Researcher: The target is a bacterial cupin type-2 domain-containing protein: MIINPEEVPIQNSTNYPDEFKSIVAGRFRQRLGNFAGLTNFGVNLVKLTPGSASALRHWHSSQDEFIYIVEGELTLITDAGEEILTPGMAAGFPKNEANGHHLVNRSTQDAVYLEVGDRSNNDTAYYPDEDLIAKPSDDGKSTIFTRKDGTSYD

The starting nanobody, numbered sequentially along the chain, is: QVQLQESGGGLVQAGGSLRLSCTTSGLTSELLNVSWFRQAPGEEREFVGAIIWVTGNTDYADSVKGRFTISRDNAKNTFYLQMNSLKTEDTAVYYCAAVVLSRGPPFRVSAYWGQGTQVTVSS

In silico complex, binder last:
């Protein structure tokens, strides 16, 4: 199926607990993979406005992640520090590698990247900088956020 | 050390205007943006608008575009939300938030929130 991005809905929402929502407020996501009916992995085209982050810094127990920079400049922050990524550069984050990562737009222009992540029923997302863990719901159809001691944010 | 305090909430009739203030202190890290969110009873907190620090550019949720305006006064360390043509649907607790990047290493993105101010729009 050919995808025309102009036909794909833009989402600015997040399922993060309220106290973390502002970090991703300038993230605009088009779920290209879902639009095409792909189920084994997500493929999203993401715009980050200046001052915005792609996510809370995180890593996954069971999901591989991949990003490719399409337009603008983004700062990749990992446990090793920061790197500026420009169009044509890419990064991959293997599952079960405890290296928290995310992208931050520190420039003055919008940036665009492609993100690909696999979908696993048993994935846990870990957040090195926050009292937060994300696990799948019992039916695997949603994400449940808790504190690291297991208490709910709700 | 970073603290945000909202003020200016209250009761206003539909069609009216209100200006909220967000006074900041302790901003010693790189400020990325200041944003406004709102939360109606029983609902999730939703984005209203943001001002990007480095450019001064603003962005708004579709539900408030053309009615709400964000501005800043650097001399007073204060950010404003001017709300015009208010509707009963705008009734909520309004929060300001600051997203900052600490100069590294380690580099860390953090969010700080005010406690909120109530806005009630009556018909």
């Amino acid at each position: 199926m050919i995808i025309n991005p102009e036909e794909v809905p833009i989402q600015n929402s997040t399922n993060y607990p309220d106290e973390f929502k502002s970090i991703v407020a300038g993230r605009f996501r088009q779920r290209l993979g879902n639009f095409a009916g792909l189920t084994n992995f997500g493929v999203n085209l993401v715009k980050l406005t200046p001052g915005s982050a792609s996510a809370l810094r995180h890593w996954h127990s069971s999901q591989d992640e991949f990003i490719y920079i399409v337009e603008g400049e983004l700062t990749l922050i990992t446990d090793a520090g920061e790197e500026i990524l420009t169009p044509g550069m890419a990064a991959g984050f293997p599952k079960n590698e405890a290296n928290g990562h995310h992208l931050v737009n520190r420039s003055t222009q919008d940036a665009v990247y492609l993100e690909v992540g696999d979908r696993s029923n048993n994935d846990t997302a870990y957040y090195p900088d926050e009292d937060l863990i994300a696990k799948p719901s019992d039916d695997g159809k949603s994400t449940i956020f808790t504190r690291k001691d297991g208490t709910s944010y709700d | 050390q970073v603290q945000l305090q909202e003020s200016g909430g209250g009761l206003v009739q539909a069609g009216g205007s209100l200006r909220l203030s967000c006074t900041t202190s302790g901003l010693t890290s790189e400020l990325l943006n200041v944003s406004w969110f709102r939360q109606a009873p029983g609902e999730e907190r939703e984005f209203v608008g943001a001002i990007i620090w480095v450019t001064g550019n603003t962005d708004y949720a579709d539900s408030v575009k053309g009615r709400f305006t964000i501005s800043r006064d650097n001399a007073k360390n204060t950010f404003y939300l001017q709300m015009n043509s208010l509707k009963t649907e705008d009734t909520a607790v309004y929060y300001c938030a600051a997203v900052v990047l600490s100069r590294g290493p380690p580099f860390r993105v953090s969010a700080y929130w005010g406690q909120g101010t109530q806005v009630t729009v009556s018909s």

Modeller: All structures here, and all gains, losses and ties in binding, are computational estimates rather than measurements.

Researcher: What does V99T do? This CDR3 valine rests against target S22 and I23.

Modeller: Predicted binding is sharply reduced, and no reliable pose emerges. Threonine is close to valine in size, so its hydroxyl may be unwelcome beside the hydrophobic I23.

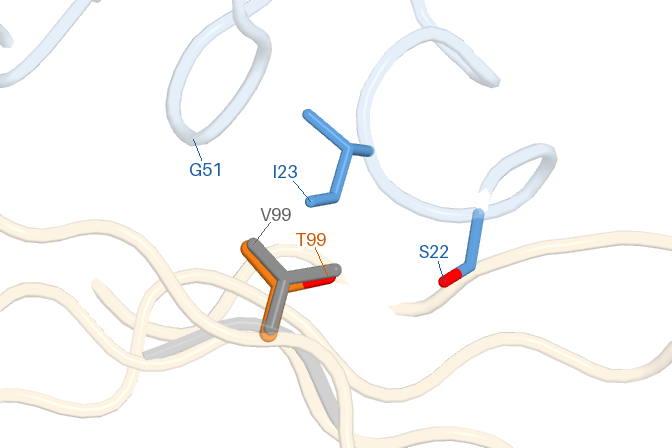
V99T overlaid on the starting pose near target S22 and I23, with the old side chain gray, the new one orange and target residues blue. Each close-up shows one of several predicted models, with close polar atoms joined by dashes; the discussion ignores those that don't recur across predictions.

Researcher: And L32I in CDR1, where leucine lies against target G51?

Modeller: It is predicted to impair binding severely, leaving the placement uncertain. Both residues are hydrophobic, so leucine's particular shape probably matters.

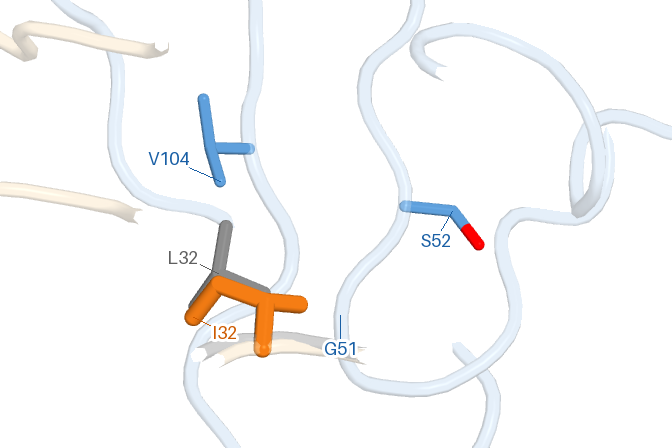
L32I overlaid on the starting pose near target G51, S52 and V104.

Researcher: What about V99R, again replacing the valine on target S22 and I23?

Modeller: Predicted binding is greatly reduced, with no dependable pose. Together with threonine, this suggests a site suited to a small nonpolar side chain.

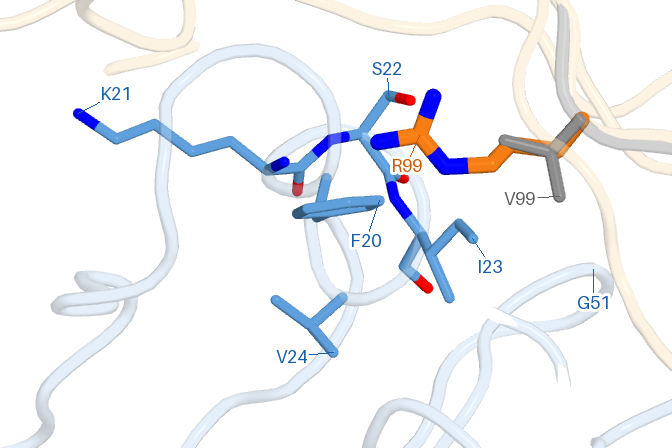
V99R overlaid on the starting pose near target K21, S22 and I23.

Researcher: Suppose L32S is paired with V109R. L32 touches target G51, while V109 in CDR3 sits on target I23, H102 and V104.

Modeller: The pair is predicted to diminish binding greatly, and the complex is uncertain. Both mutations put polar groups where nonpolar ones packed, so either could be responsible.

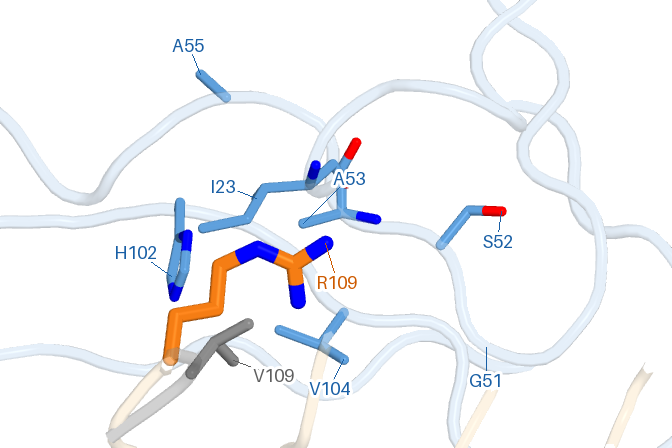
V109R overlaid on the starting pose near target I23, H102 and V104.

Researcher: How about F107H with V109W? F107 in CDR3 leans on target E82, and V109 on target I23, H102 and V104.

Modeller: Predicted binding is much reduced, with no convincing pose. Tryptophan may overfill valine's space, though histidine could contribute too. The starting design remains the running best.

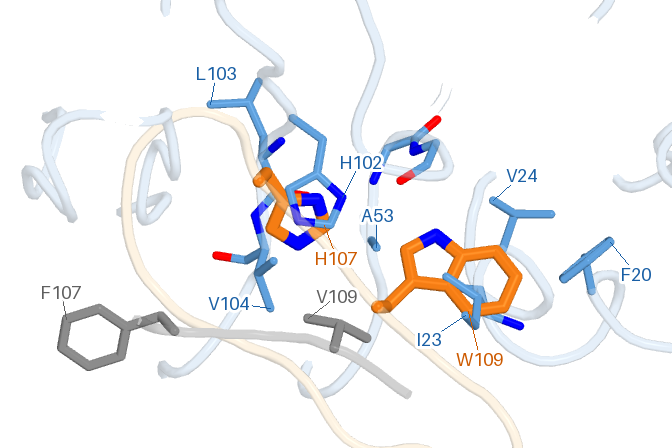
V109W and F107H overlaid on the starting pose, with target I23, H102 and V104.

Researcher: What happens with A97S? This CDR3 alanine only grazes target S22.

Modeller: Predicted binding is improved, and this variant becomes the running best. S97 hydrogen-bonds to target S22, so the likely benefit is a polar contact for very little added bulk.

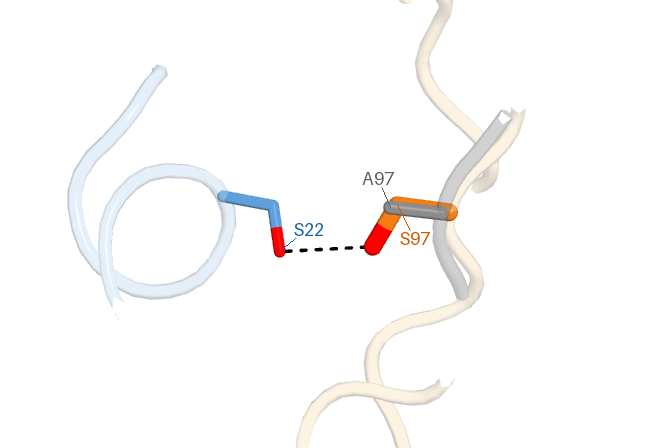
A97S beside target S22.

Researcher: And T55I with S110L? T55 in CDR2 contacts target T108, and S110 in CDR3 brushes target I23.

Modeller: Predicted binding is essentially unchanged, so neither is kept. I55 still meets T108 and L110 still only brushes I23, so the extra hydrophobic surface apparently finds little to cover.

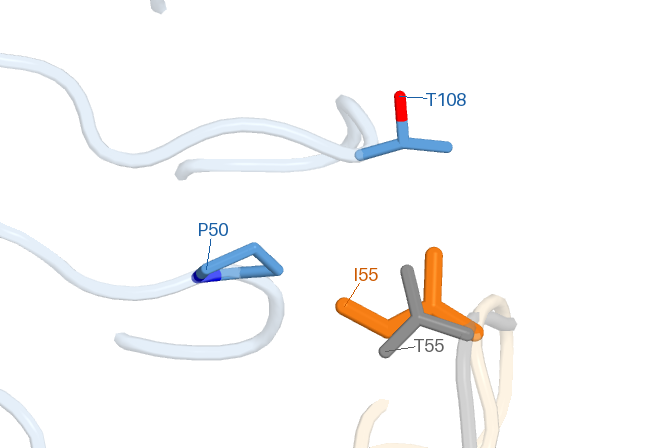
T55I near target P50 and T108.

Researcher: What about I52L with R108K? I52 in CDR2 rests on target P50. R108 in CDR3 lies against target D129 and hydrogen-bonds to its backbone.

Modeller: This variant is predicted to boost binding and becomes the running best, retaining S97. L52 and K108 make the same contacts as their predecessors, which leaves the gain unexplained, and neither can be credited alone.

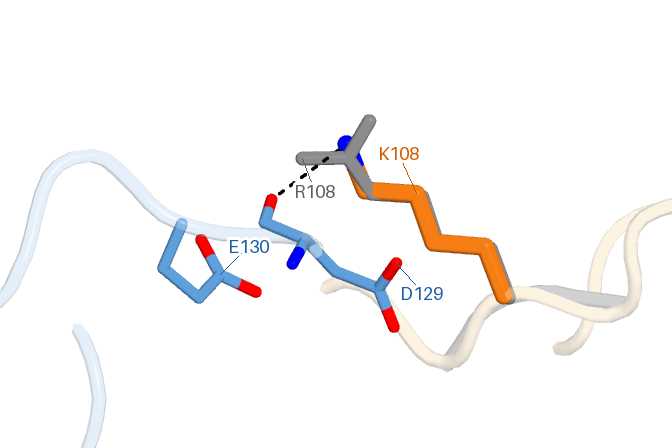
R108K near target D129 and E130.

Researcher: How does V54K fare? In the running best, this CDR2 valine makes only glancing contact with target T108.

Modeller: Predicted binding is drastically reduced, with no trustworthy pose, so valine stays. Such a light contact doesn't explain so large an effect.

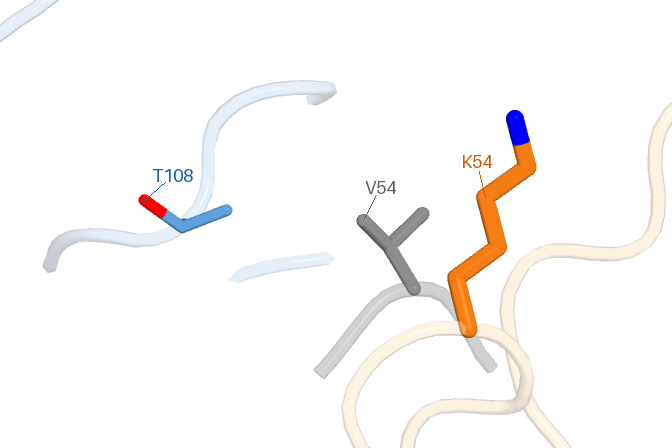
V54K overlaid on the running best's pose near target T108.

Researcher: Take N33D with S35G, both in CDR1. N33 hydrogen-bonds to the backbone of target G51, and S35 skims target S22.

Modeller: Together they are predicted to impair binding heavily, and no pose is reliable. Aspartate cannot donate a hydrogen bond as asparagine can, and glycine may loosen the backbone, but their effects aren't separated.

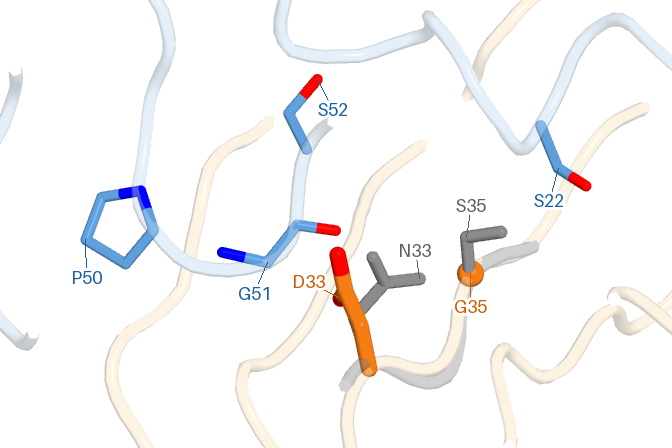
N33D and S35G overlaid on the running best's pose near target S22 and G51.

Researcher: And L52P with L101Y? L52 touches target P50, and L101 in CDR3 touches target R106.

Modeller: Predicted binding is greatly improved, making this the running best. P52 stays against P50. Y101 packs against target I77 and R106 and hydrogen-bonds to target E82, plausibly because its ring offers a broad surface tipped with a hydroxyl. Binder R103 gains a salt bridge to E82, binder T55 reaches P50, and binder R45 gains a backbone hydrogen bond to target D18, while binder F107 loses contact with I77. The two mutations' shares of the gain are unknown.

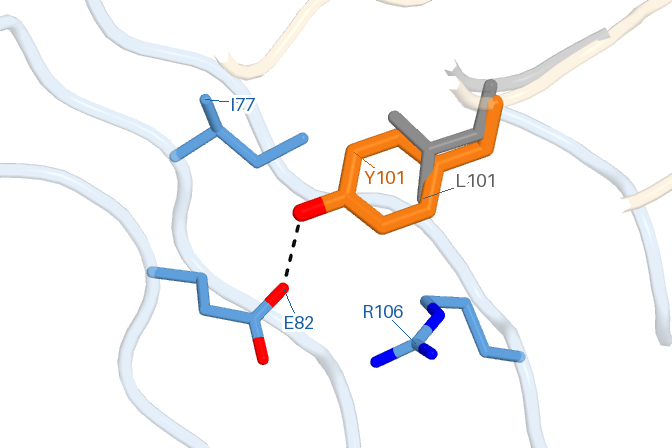
L101Y among target I77, E82 and R106.

Researcher: What of E30G with V54Y? E30 in CDR1 forms a salt bridge with target R106, and V54 now packs against target T108.

Modeller: Predicted binding is reduced, and both are dropped. G30 has no stable target contact, and Y54 hardly reaches T108. Losing the charge pair is a plausible cause, though weaker packing may contribute.

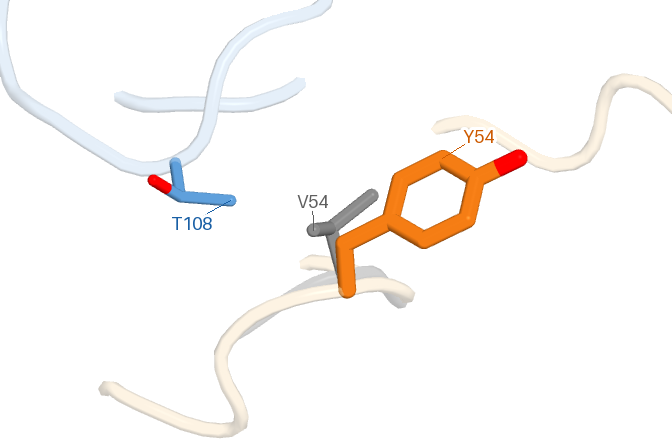
V54Y near target T108.

Researcher: Consider L32T with F107W. L32 now contacts target G51 and V104, and F107 covers target G81 and E82.

Modeller: This variant is predicted to diminish binding substantially. T32 keeps G51 and hydrogen-bonds to its backbone, but loses V104. W107 keeps its packing and adds a hydrogen bond to E82. Binder D59 and V109 also gain contacts with target F28 and V104, respectively. More contacts evidently need not help. Losing leucine's fit would agree with the earlier variants at position 32, but tryptophan may share the blame.

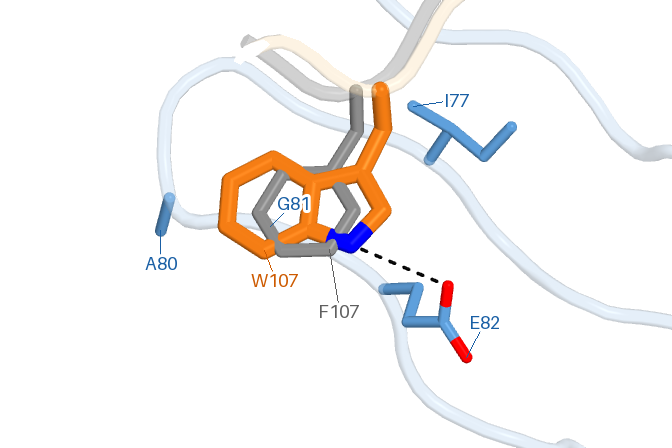
F107W near target I77, G81 and E82.

Researcher: What about T55S with S97M? T55 rests on target P50 and T108, and S97 hydrogen-bonds to target S22.

Modeller: Predicted binding is strongly reduced. S55 keeps only P50, and M97 scarcely touches S22. Although binder Y101 gains packing on target E82, the binder's framework loses contacts: F37 and R45 with target K21, and Q39 with target D18. Methionine's bulk may disturb that face, but the mutations aren't tested apart.

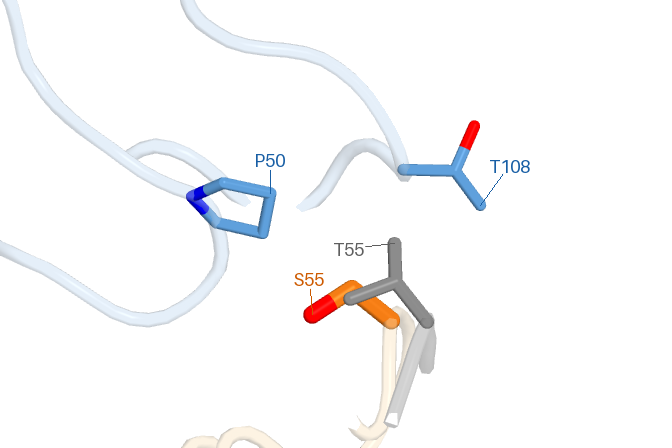
T55S near target P50 and T108.

Researcher: And E30D with Y101D? E30 pairs with target R106, while Y101 packs against target I77 and R106 and hydrogen-bonds to target E82.

Modeller: Predicted binding is severely reduced, and the pose shifts. D30 only grazes target Q11 and R31. D101 forms salt bridges with target R31 and R119 and a hydrogen bond to target N34. Binder Q39 and R45 lose their hydrogen bonds to target D18, and binder R103 loses its bridge to E82. Aspartate may be too short at position 30, or repelled by E82 at position 101.

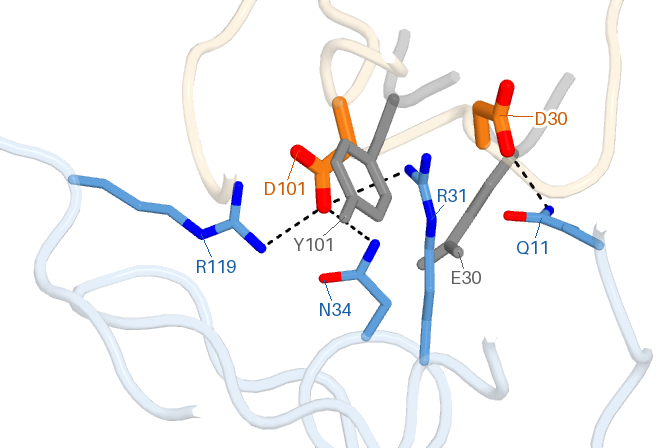
Y101D and E30D near target Q11, R31, N34 and R119, with the earlier binder overlaid on the new pose.

Researcher: What does Y101F do alone? The tyrosine's ring meets target I77 and R106, and its hydroxyl meets target E82.

Modeller: It is predicted to impair binding, so tyrosine stays. F101 retains both packing contacts and binder V109 gains one with target V104, but the hydrogen bond to E82 disappears. Since only the hydroxyl is removed, that bond very likely contributes.

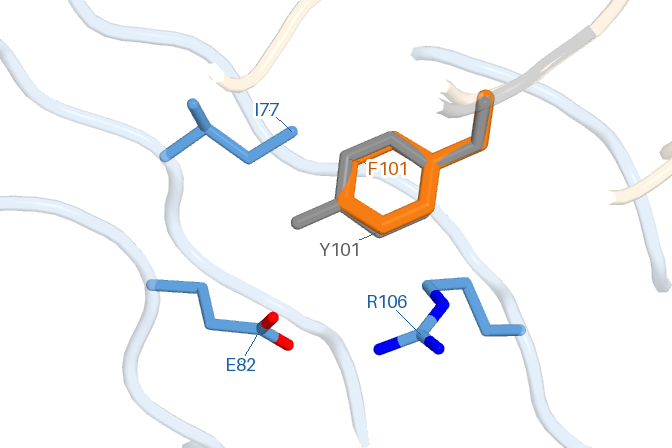
Y101F among target I77, E82 and R106.

Researcher: Which design is best overall, and what does this target want?

Modeller: The best carries I52P, A97S, L101Y and R108K, with a confidently modelled interface and predicted binding greatly improved over the start: QVQLQESGGGLVQAGGSLRLSCTTSGLTSELLNVSWFRQAPGEEREFVGAIPWVTGNTDYADSVKGRFTISRDNAKNTFYLQMNSLKTEDTAVYYCSAVVYSRGPPFKVSAYWGQGTQVTVSS

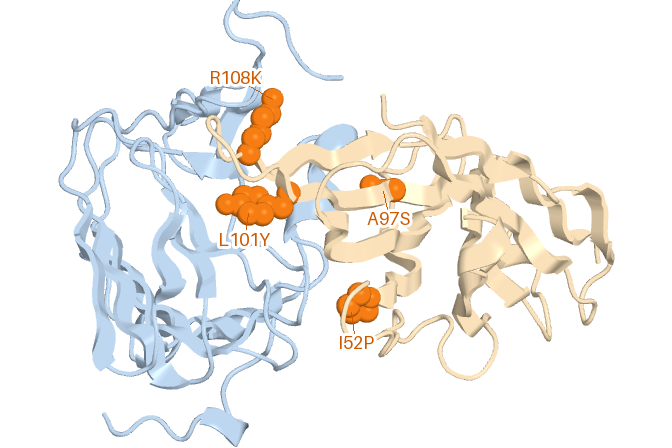
The final complex, with the target pale blue, the binder pale orange and side chains that differ from the start as orange spheres.

The predictions favor compact nonpolar side chains at binder V99 and V109 around target I23, and leucine at binder position 32 against target G51 and V104. They favor hydroxyls with a partner in reach: binder S97 for target S22, and binder Y101 for target E82, with its ring against target I77 and R106.

The favored design also keeps salt bridges from binder E30 to target R106 and binder R103 to target E82, along with binder N33's hydrogen bond to target G51. Binder P52, V54 and T55 cover target P50 and T108, and binder F107 and K108 meet target E82 and D129, though most of these preferences rest on paired mutations. Binder framework residues F37, Q39, E44, R45 and W113 hold the target's D18 to S22 stretch and are never mutated here.

The predictions argue against polar residues at binder position 99, reshaping L32, lysine at 54 and removing Y101's hydroxyl. Less directly, they disfavor bulk at 97 or 109, shortening E30, and aspartate at 33 or 101.